# Side-chain edits at a minibinder's interface with a TNase-like protein

The surface covered by this 91-residue minibinder combines a target helix bearing leucines, tyrosine and arginines with a group of loops rich in charged residues. It belongs to a TNase-like domain-containing protein from Williamsia sp. 1135. Nothing here has been tested at the bench: all structures and effects on binding are computed.

Target sequence: MSSAPSAPTSRTPTPPPAPTNSPCSEQQPQLRKAPVHRYARLTLRLRYAATTALTATVLASCAVSTTADPSTPTTELTDPAPAQTVNVPVERAIDGDTIVVTDPTRGSLTVRLIGIDTPETKDPDAPVGCFGPQAATRTTELTAGQHVRLEHDPTQSDTDRYGRTLAYVWLPTGQLLNEQLLAGGYAREYTYRHQPYAYRDQFLAAEDAARTNATGLWGACPAR

Starting binder: MEKIGIKYSKLTEDELDLIFSVVEYLLRQGFAPQEMIEASIKIIEEGDDEALDVLYYQLEDYLKKYPPESEQEREIREEIKEILKIFKRVA

Backbone model:
């Protein structure tokens, strides 16, 4: 025998979500249509390009062009030749930006030069790029029979998605191969996924000098 | 030129950054048609919707004219294709 009165059954419905009039979405007034400060350097570059295309812009606007990205110039790395690095023999160049070395621990490594991109020479699915053979020849000339020093960039992964070792390559002369190829107009600067690397500012400066002087690919190849 | 109707107000900051990183790359390589330069200035300074339509056609023309000749060019072409998809989505 049970005799308990039942309790009332009321349910409170969940209130509907609020309208989307969030105050945060209203913090973009008409100023969004003019983000000039965010793109100020690009805007200067664009306006300079527009004026030189117009007329006789005699002025050595070169002084103003700042074709080099005037980025943070904190790369004061003239001193950091790592004293304890091992020089490795170069087996061959695959193309202008890729060499094969013999590492004493890992054997043959395919090394992809950080911060540069040379025209393609060996992709069966793509045309040979203008100046690509010249870049491959130049890298071969600079590295054949040589030992080189590999420098890792701590802001970059050790390898790329193809298993290539990412490095700066130092020649026995003390010259940086990556930069020498830019300065000679054998390569274009390449900021992978828009992420800066340690030598980016000086590589941009080397590229800008080559472009200004019509050196290498900048004199021999159509604009693209 | 046929109007596409791309709306500047529907682009995010990350999408604008991608667009202008590509524009800056093309400019540094020497690909700087006057129409692209002028459209880019109007987009930055005025948020001009019609200038976005012009930029769309300039980027599309680049893809038609220049098969990739390097690793970076292959990557830039994929970014351009992404930008064109973004433009169609916000049209």
């Amino acid at each position: 025998m049970s005799s308990a009165p039942s309790a009332p059954t009321s349910r409170t419905p969940t209130p509907p979500p609020a309208p989307t009039n969030s105050p945060c979405s209203e913090q973009q007034p008409q100023l969004r249509k003019a983000p000039v400060h965010r793109y100020a350097r690009l805007t200067l570059r664009l306006r300079y390009a527009a004026t030189t295309a117009l007329t006789a812009t005699v002025l050595a606007s070169c002084a103003v062009s700042t074709t080099a990205d005037p980025s943070t110039p904190t790369t004061e790395l003239t001193d950091p030749a790592p004293a304890q690095t091992v020089n490795v023999p170069v087996e061959r160049a695959i193309d202008g930006d890729t060499i094969v070395v013999t590492d004493p621990t890992r054997g043959s490594l395919t090394v992809r030069l950080i911060g540069i991109d040379t025209p393609e020479t060996k992709d069966p699915d793509a045309p040979v790029g203008c100046f690509g053979p010249q870049a491959a020849t130049r890298t071969t000339e600079l590295t054949a029979g040589q030992h080189v020093r590999l420098e890792h960039d701590p802001t970059q992964s050790d390898t790329d998605r193809y298993g290539r070792t990412l490095a700066y390559v130092w020649l026995p002369t003390g010259q940086l191969l990556n930069e020498q190829l830019l300065a000679g107009g054998y390569a274009r600067e390449y900021t992978y996924r828009h992420q800066p690397y340690a030598y980016r500012d000086q590589f941009l400066a080397a590229e800008d000098a080559a472009r200004t002087n019509a050196t290498g690919l900048w004199g021999a190849c159509p604009a693209r | 030129m046929e109007k596409i109707g791309i709306k500047y107000s529907k682009l995010t900051e990350d999408e604008l950054d991608l667009i202008f990183s590509v524009v800056e790359y093309l400019l540094r390589q020497g690909f700087a048609p006057q129409e692209m330069i002028e459209a880019s200035i109007k987009i930055i300074e005025e948020g001009d919707d019609e200038a976005l339509d012009v930029l769309y056609y300039q980027l599309e023309d680049y893809l038609k004219k220049y098969p990739p000749e390097s690793e970076q060019e292959r990557e830039i072409r994929e970014e351009i294709k992404e930008i064109l998809k973004i433009f169609k989505r916000v049209a």

Each variant is compared with the baseline, the best design so far. Edited residues belong to the binder, and the partners they touch belong to the target.

## The binder's charged side chains

E69D + E73K alters two glutamates that form salt bridges with the target's Arg224. The predicted change in binding is a large decrease. Asp69 keeps its backbone hydrogen bond to Glu120, but neither new residue pairs with Arg224. Shortening one acid and reversing the other's charge probably leaves that arginine poorly matched.

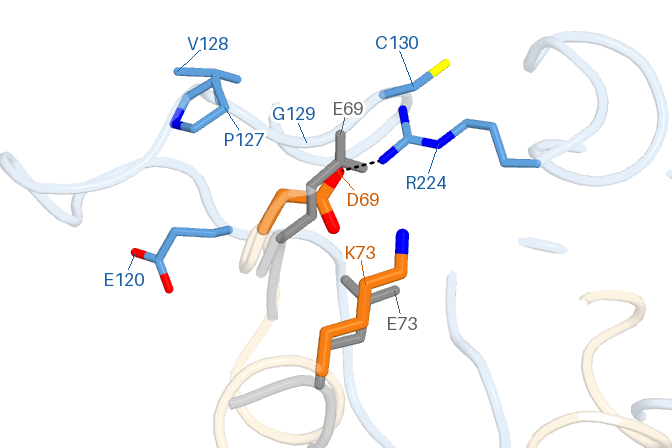
E69D + E73K near target Glu120, Gly129 and Arg224, with old side chains in gray, new ones in orange and target residues in blue. Here and below, any dashes link polar atoms that lie close in one sampled model; the text counts only contacts that most of the models share.

I41K + E45M + E46L + E71Q replaces Ile41, which rests against Leu46 and Arg47; Glu45, paired with Arg47; Glu46, which has no lasting partner; and Glu71, paired with Arg112 and Arg164. As a result, predicted affinity drops sharply. The complex cannot be placed reliably, so the new contacts are unknown. Lost salt bridges and a lysine beside Arg47 are both plausible causes.

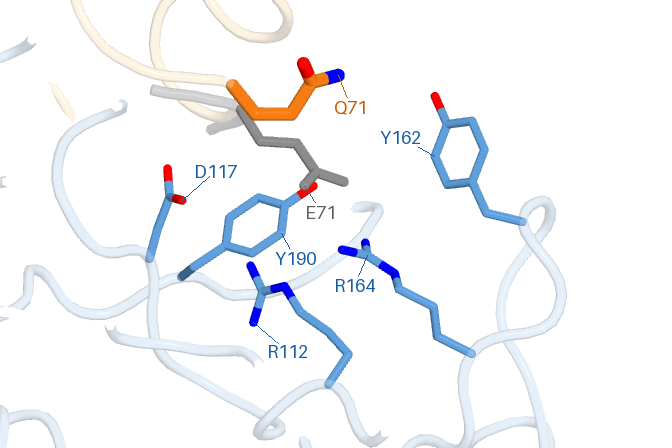
The E71Q edit with target Arg112, Asp117 and Arg164.

E60L changes a helix 3 residue with no consistent target contact. The model expects binding to hold about steady. The leucine finds no partner either, which probably explains the indifference.

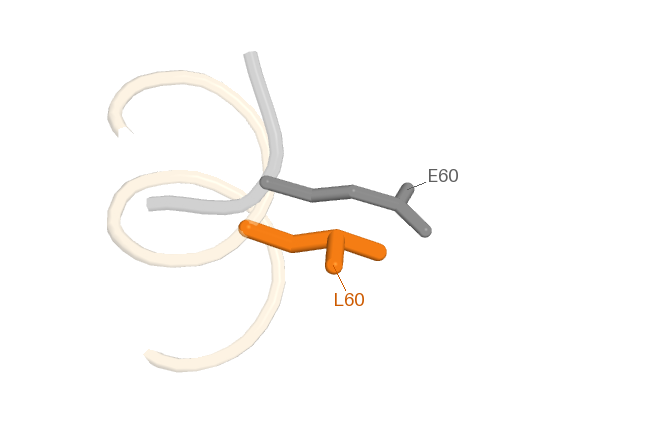
The E60L edit, with no target residue near enough to draw.

R28E reverses a helix 1 charge that pairs with Glu207 and Asp208, though it also lies near Arg45 and Arg211. The predicted effect is weaker binding. Glu28 gains a salt bridge to Arg45 but gives up both acidic partners and a contact with Leu204, apparently a poor exchange.

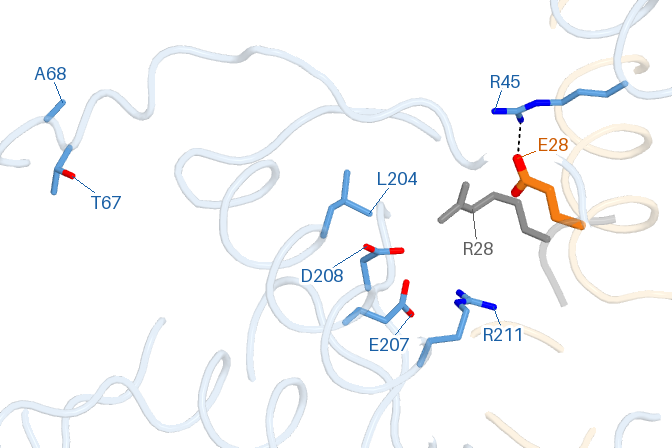
R28E among target Arg45, Leu204, Glu207, Asp208 and Arg211.

E75D shortens a helix 4 glutamate that only grazes Tyr190. With this edit, predicted affinity increases, and the variant becomes the baseline. Asp75 forms a salt bridge with Arg161 and a hydrogen bond with Tyr190. The shorter side chain seems to position its carboxylate better, outweighing contacts lost elsewhere.

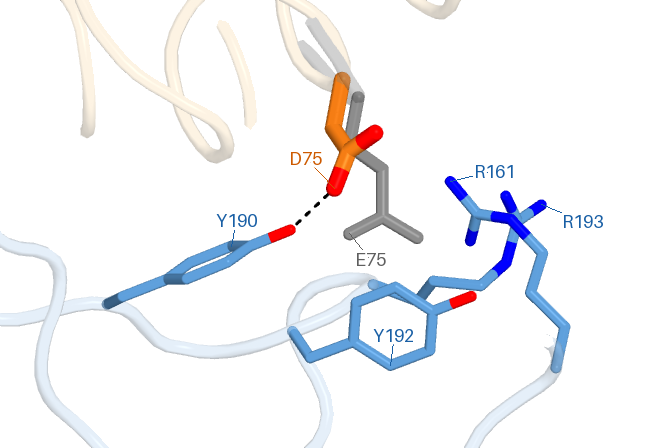
E75D beside target Arg161 and Tyr190.

## Helix 1 and the surrounding contacts

E13W + E24I + I37F + P67Y changes Glu13, in slight contact with Arg38 and Tyr39; Glu24, against Leu42; Ile37, against Leu46 and Ala50; and Pro67, whose backbone bonds to Arg224. The model expects binding to fall steeply. Trp13 and Ile24 lie along the target helix, and Phe37 and Tyr67 keep the old partners. However, the binder shifts, and its Asp17 and Phe20 lose their hold on the target's Tyr39. The added bulk may displace these contacts, though no single edit can be blamed.

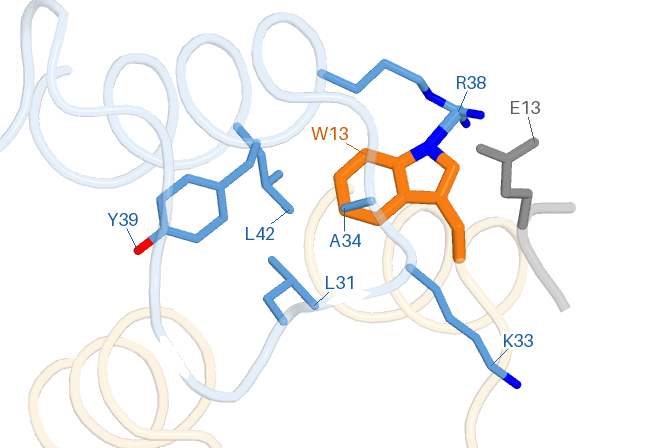
E13W near target Arg38, Tyr39 and Leu42.

V22Y enlarges a helix 1 residue at the fringe of His194. The predicted change is a large loss of binding. Tyr22 merely brushes Arg193, while the binder's Glu71 loses Arg112 and its Gln72 loses a backbone bond to Asp117. The ring may disturb how helix 4 sits, but the local contacts explain little.

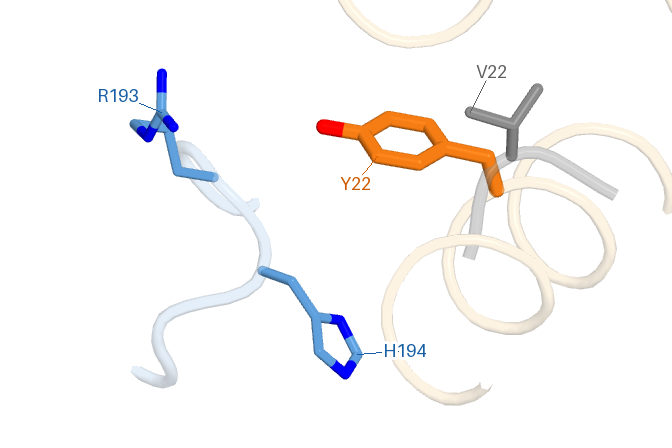
V22Y next to target Arg193 and His194.

Y8F + Q72G removes the hydroxyl from Tyr8, which skims Ala34, and the side chain from Gln72, which touches Asp117, Glu189 and Tyr190. As a result, computed affinity increases, and both edits enter the baseline. Phe8 settles against Arg32 and Pro35, Gly72 retains the backbone bond to Asp117, and the binder's Tyr25 now meets the target's Tyr190. Better nonpolar contact or relieved crowding could be responsible, since neither edit is tried alone.

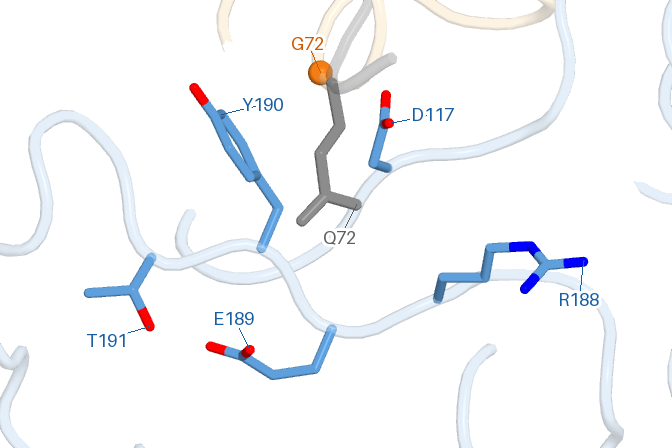
Q72G with target Asp117, Glu189 and Tyr190.

D17G + R28I + E45R + Y66I removes Asp17's side-chain links to Arg38 and Tyr39, Arg28's to Glu207 and Asp208, Glu45's to Arg47 and Tyr66's to Arg224. The model expects binding to fall a long way, and yields no dependable arrangement of the complex. Breaking several charge pairs at once, with a new arginine where Arg47 had an acidic partner, is a likely explanation.

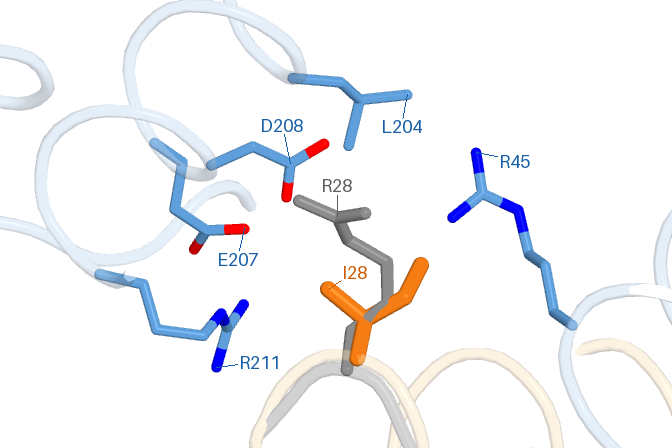
R28I laid onto the earlier design's pose, with target Leu204, Glu207 and Asp208.

## Helix 4 and the start of helix 1

E79Q + K85E neutralizes Glu79, which hydrogen-bonds to His194, and reverses the charge of Lys85, which has no regular partner. The predicted change in binding is negligible. Gln79 bonds to Tyr190 and leans on Arg193, while Glu85 stays unengaged. One polar contact seems simply to replace another.

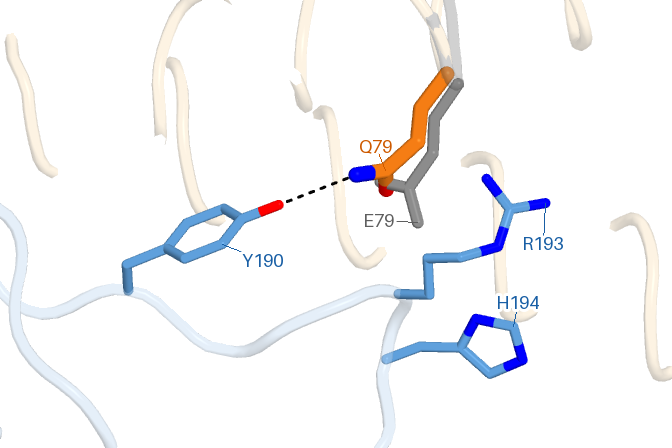
E79Q among target Tyr190, Arg193 and His194.

E13Y + E73P replaces Glu13, now paired with Arg38, and Glu73, paired with Arg224. With these edits, predicted affinity decreases greatly. Tyr13 contacts Leu31 and Arg38, but Pro73 hardly reaches the target, the binder moves, and its Glu69 loses Glu120, Gly129 and Arg224. Proline lacks both a charge and a backbone NH and may distort the start of helix 4, although its effect is not isolated.

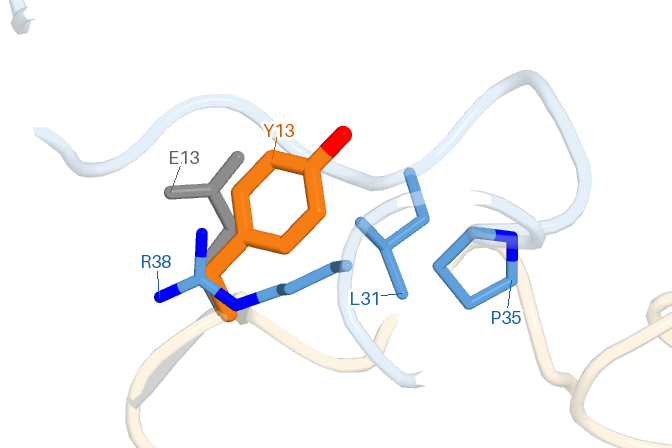
E13Y with target Leu31, Pro35 and Arg38, the old binder laid onto the new pose.

E79Q alone again changes the residue that bonds to His194. The model expects binding to stay much the same. Gln79 once more turns to Tyr190 and Arg193, suggesting that this position needs no charge and that K85E mattered little.

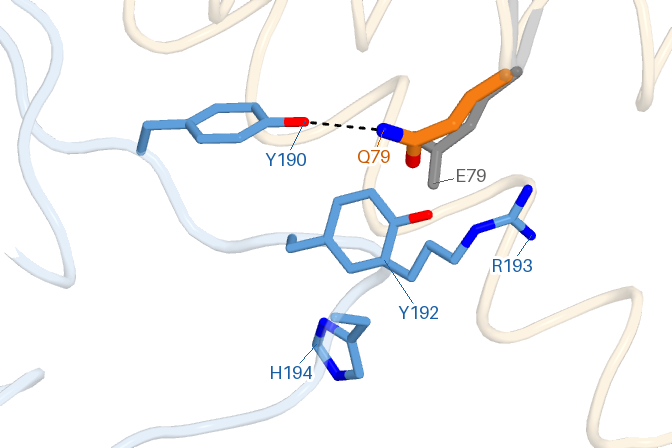
E79Q alone, near target Tyr190, Arg193 and His194.

## Helices 1 and 2 and their neighbors

D17W + Y25M exchanges Asp17, the partner of Arg38 and Tyr39, and Tyr25, which lies against Tyr190. The predicted change in binding is a decrease. Trp17 covers Arg38 and Tyr39 and keeps the backbone bond, while Met25 touches Tyr190 and His194. Nonpolar contact may not repay the aspartate's salt bridge and side-chain hydrogen bond, though Y25M could also contribute.

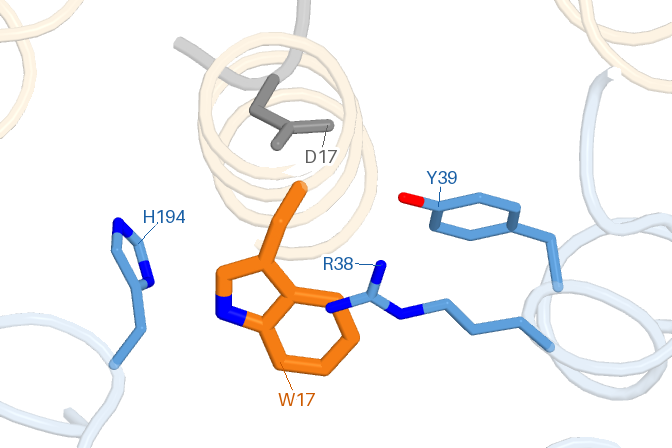
D17W beside target Arg38, Tyr39 and His194.

M36I alters a helix 2 residue that makes no sustained contact with the target. As a result, modelled affinity decreases. Ile36 makes none either, yet the binder's Leu16 loses Tyr39 and its Leu11 loses Arg32. The branched side chain may change the binder's internal packing, but the contacts do not establish a cause.

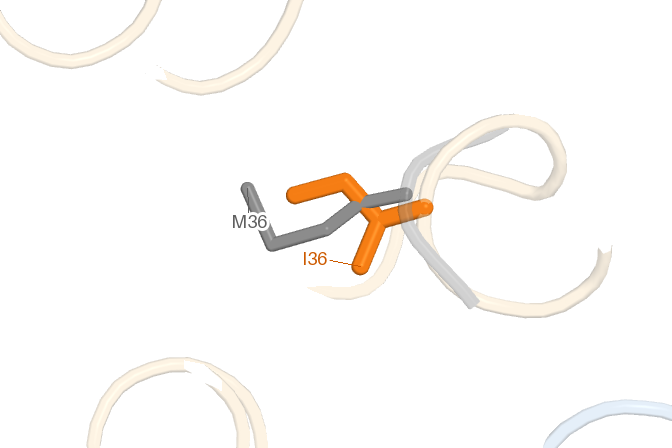
The M36I edit, too far from the target for any of its residues to be drawn.

E13W + P33T + E79Q + I80A changes Glu13, paired with Arg38; Glu79, bonded to His194; and Pro33 and Ile80, both without steady partners. The model expects binding to rise, and the variant becomes the baseline. Trp13 spreads across Leu31, Pro35 and Arg38, Gln79 engages Tyr190 and Arg193, and the binder's Glu82 gains a salt bridge to Arg193. Thr33 and Ala80 remain out of contact. The tryptophan's broad surface may help, but it also appeared in a much poorer variant, and E79Q alone was neutral, so the gain belongs to the combination.

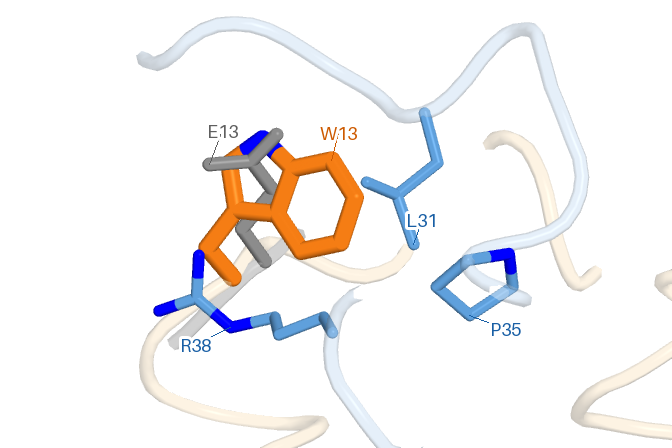
E13W against target Leu31, Pro35 and Arg38.

## The interface as a whole

This last variant is the best overall, carrying Y8F + E13W + P33T + Q72G + E75D + E79Q + I80A. Its interface is modelled with confidence, and its predicted binding is far better than that of the starting design.

Final binder: MEKIGIKFSKLTWDELDLIFSVVEYLLRQGFATQEMIEASIKIIEEGDDEALDVLYYQLEDYLKKYPPESEGERDIREQAKEILKIFKRVA

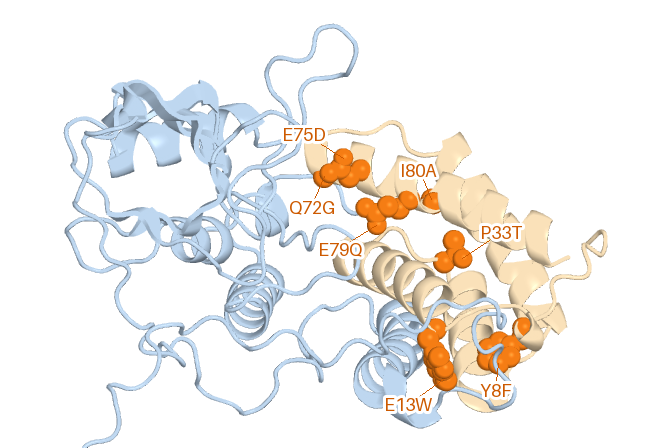
The final complex, with the target in pale blue, the binder in pale orange and side chains that differ from the start as orange spheres.

Along the target's Leu31 to Leu46 stretch, the predictions favor nonpolar binder side chains: Phe8 and Trp13 near Pro35, Leu16, Phe20 and Ile44 at Tyr39, and Leu27, Ile37 and Ile41 at Leu46. Most of these are supported by modelled contacts rather than individual edits.

Around this patch, they favor matched charges. Binder Asp17, Glu45, Glu71 and Glu73 meet target Arg38, Arg47, Arg112/Arg164 and Arg224, respectively. The clearest single-edit evidence supports a short acid at binder position 75, facing Arg161 and Tyr190, and arginine at 28, facing Glu207 and Asp208. Binder position 72 can serve through its backbone alone, and 79 accepts an acid or an amide.

The predictions argue against stripping or reversing those paired charges, against tyrosine at binder position 22 and, less certainly, against proline at 73. They also disfavor isoleucine at 36, so even a residue without a target partner is not necessarily free to change.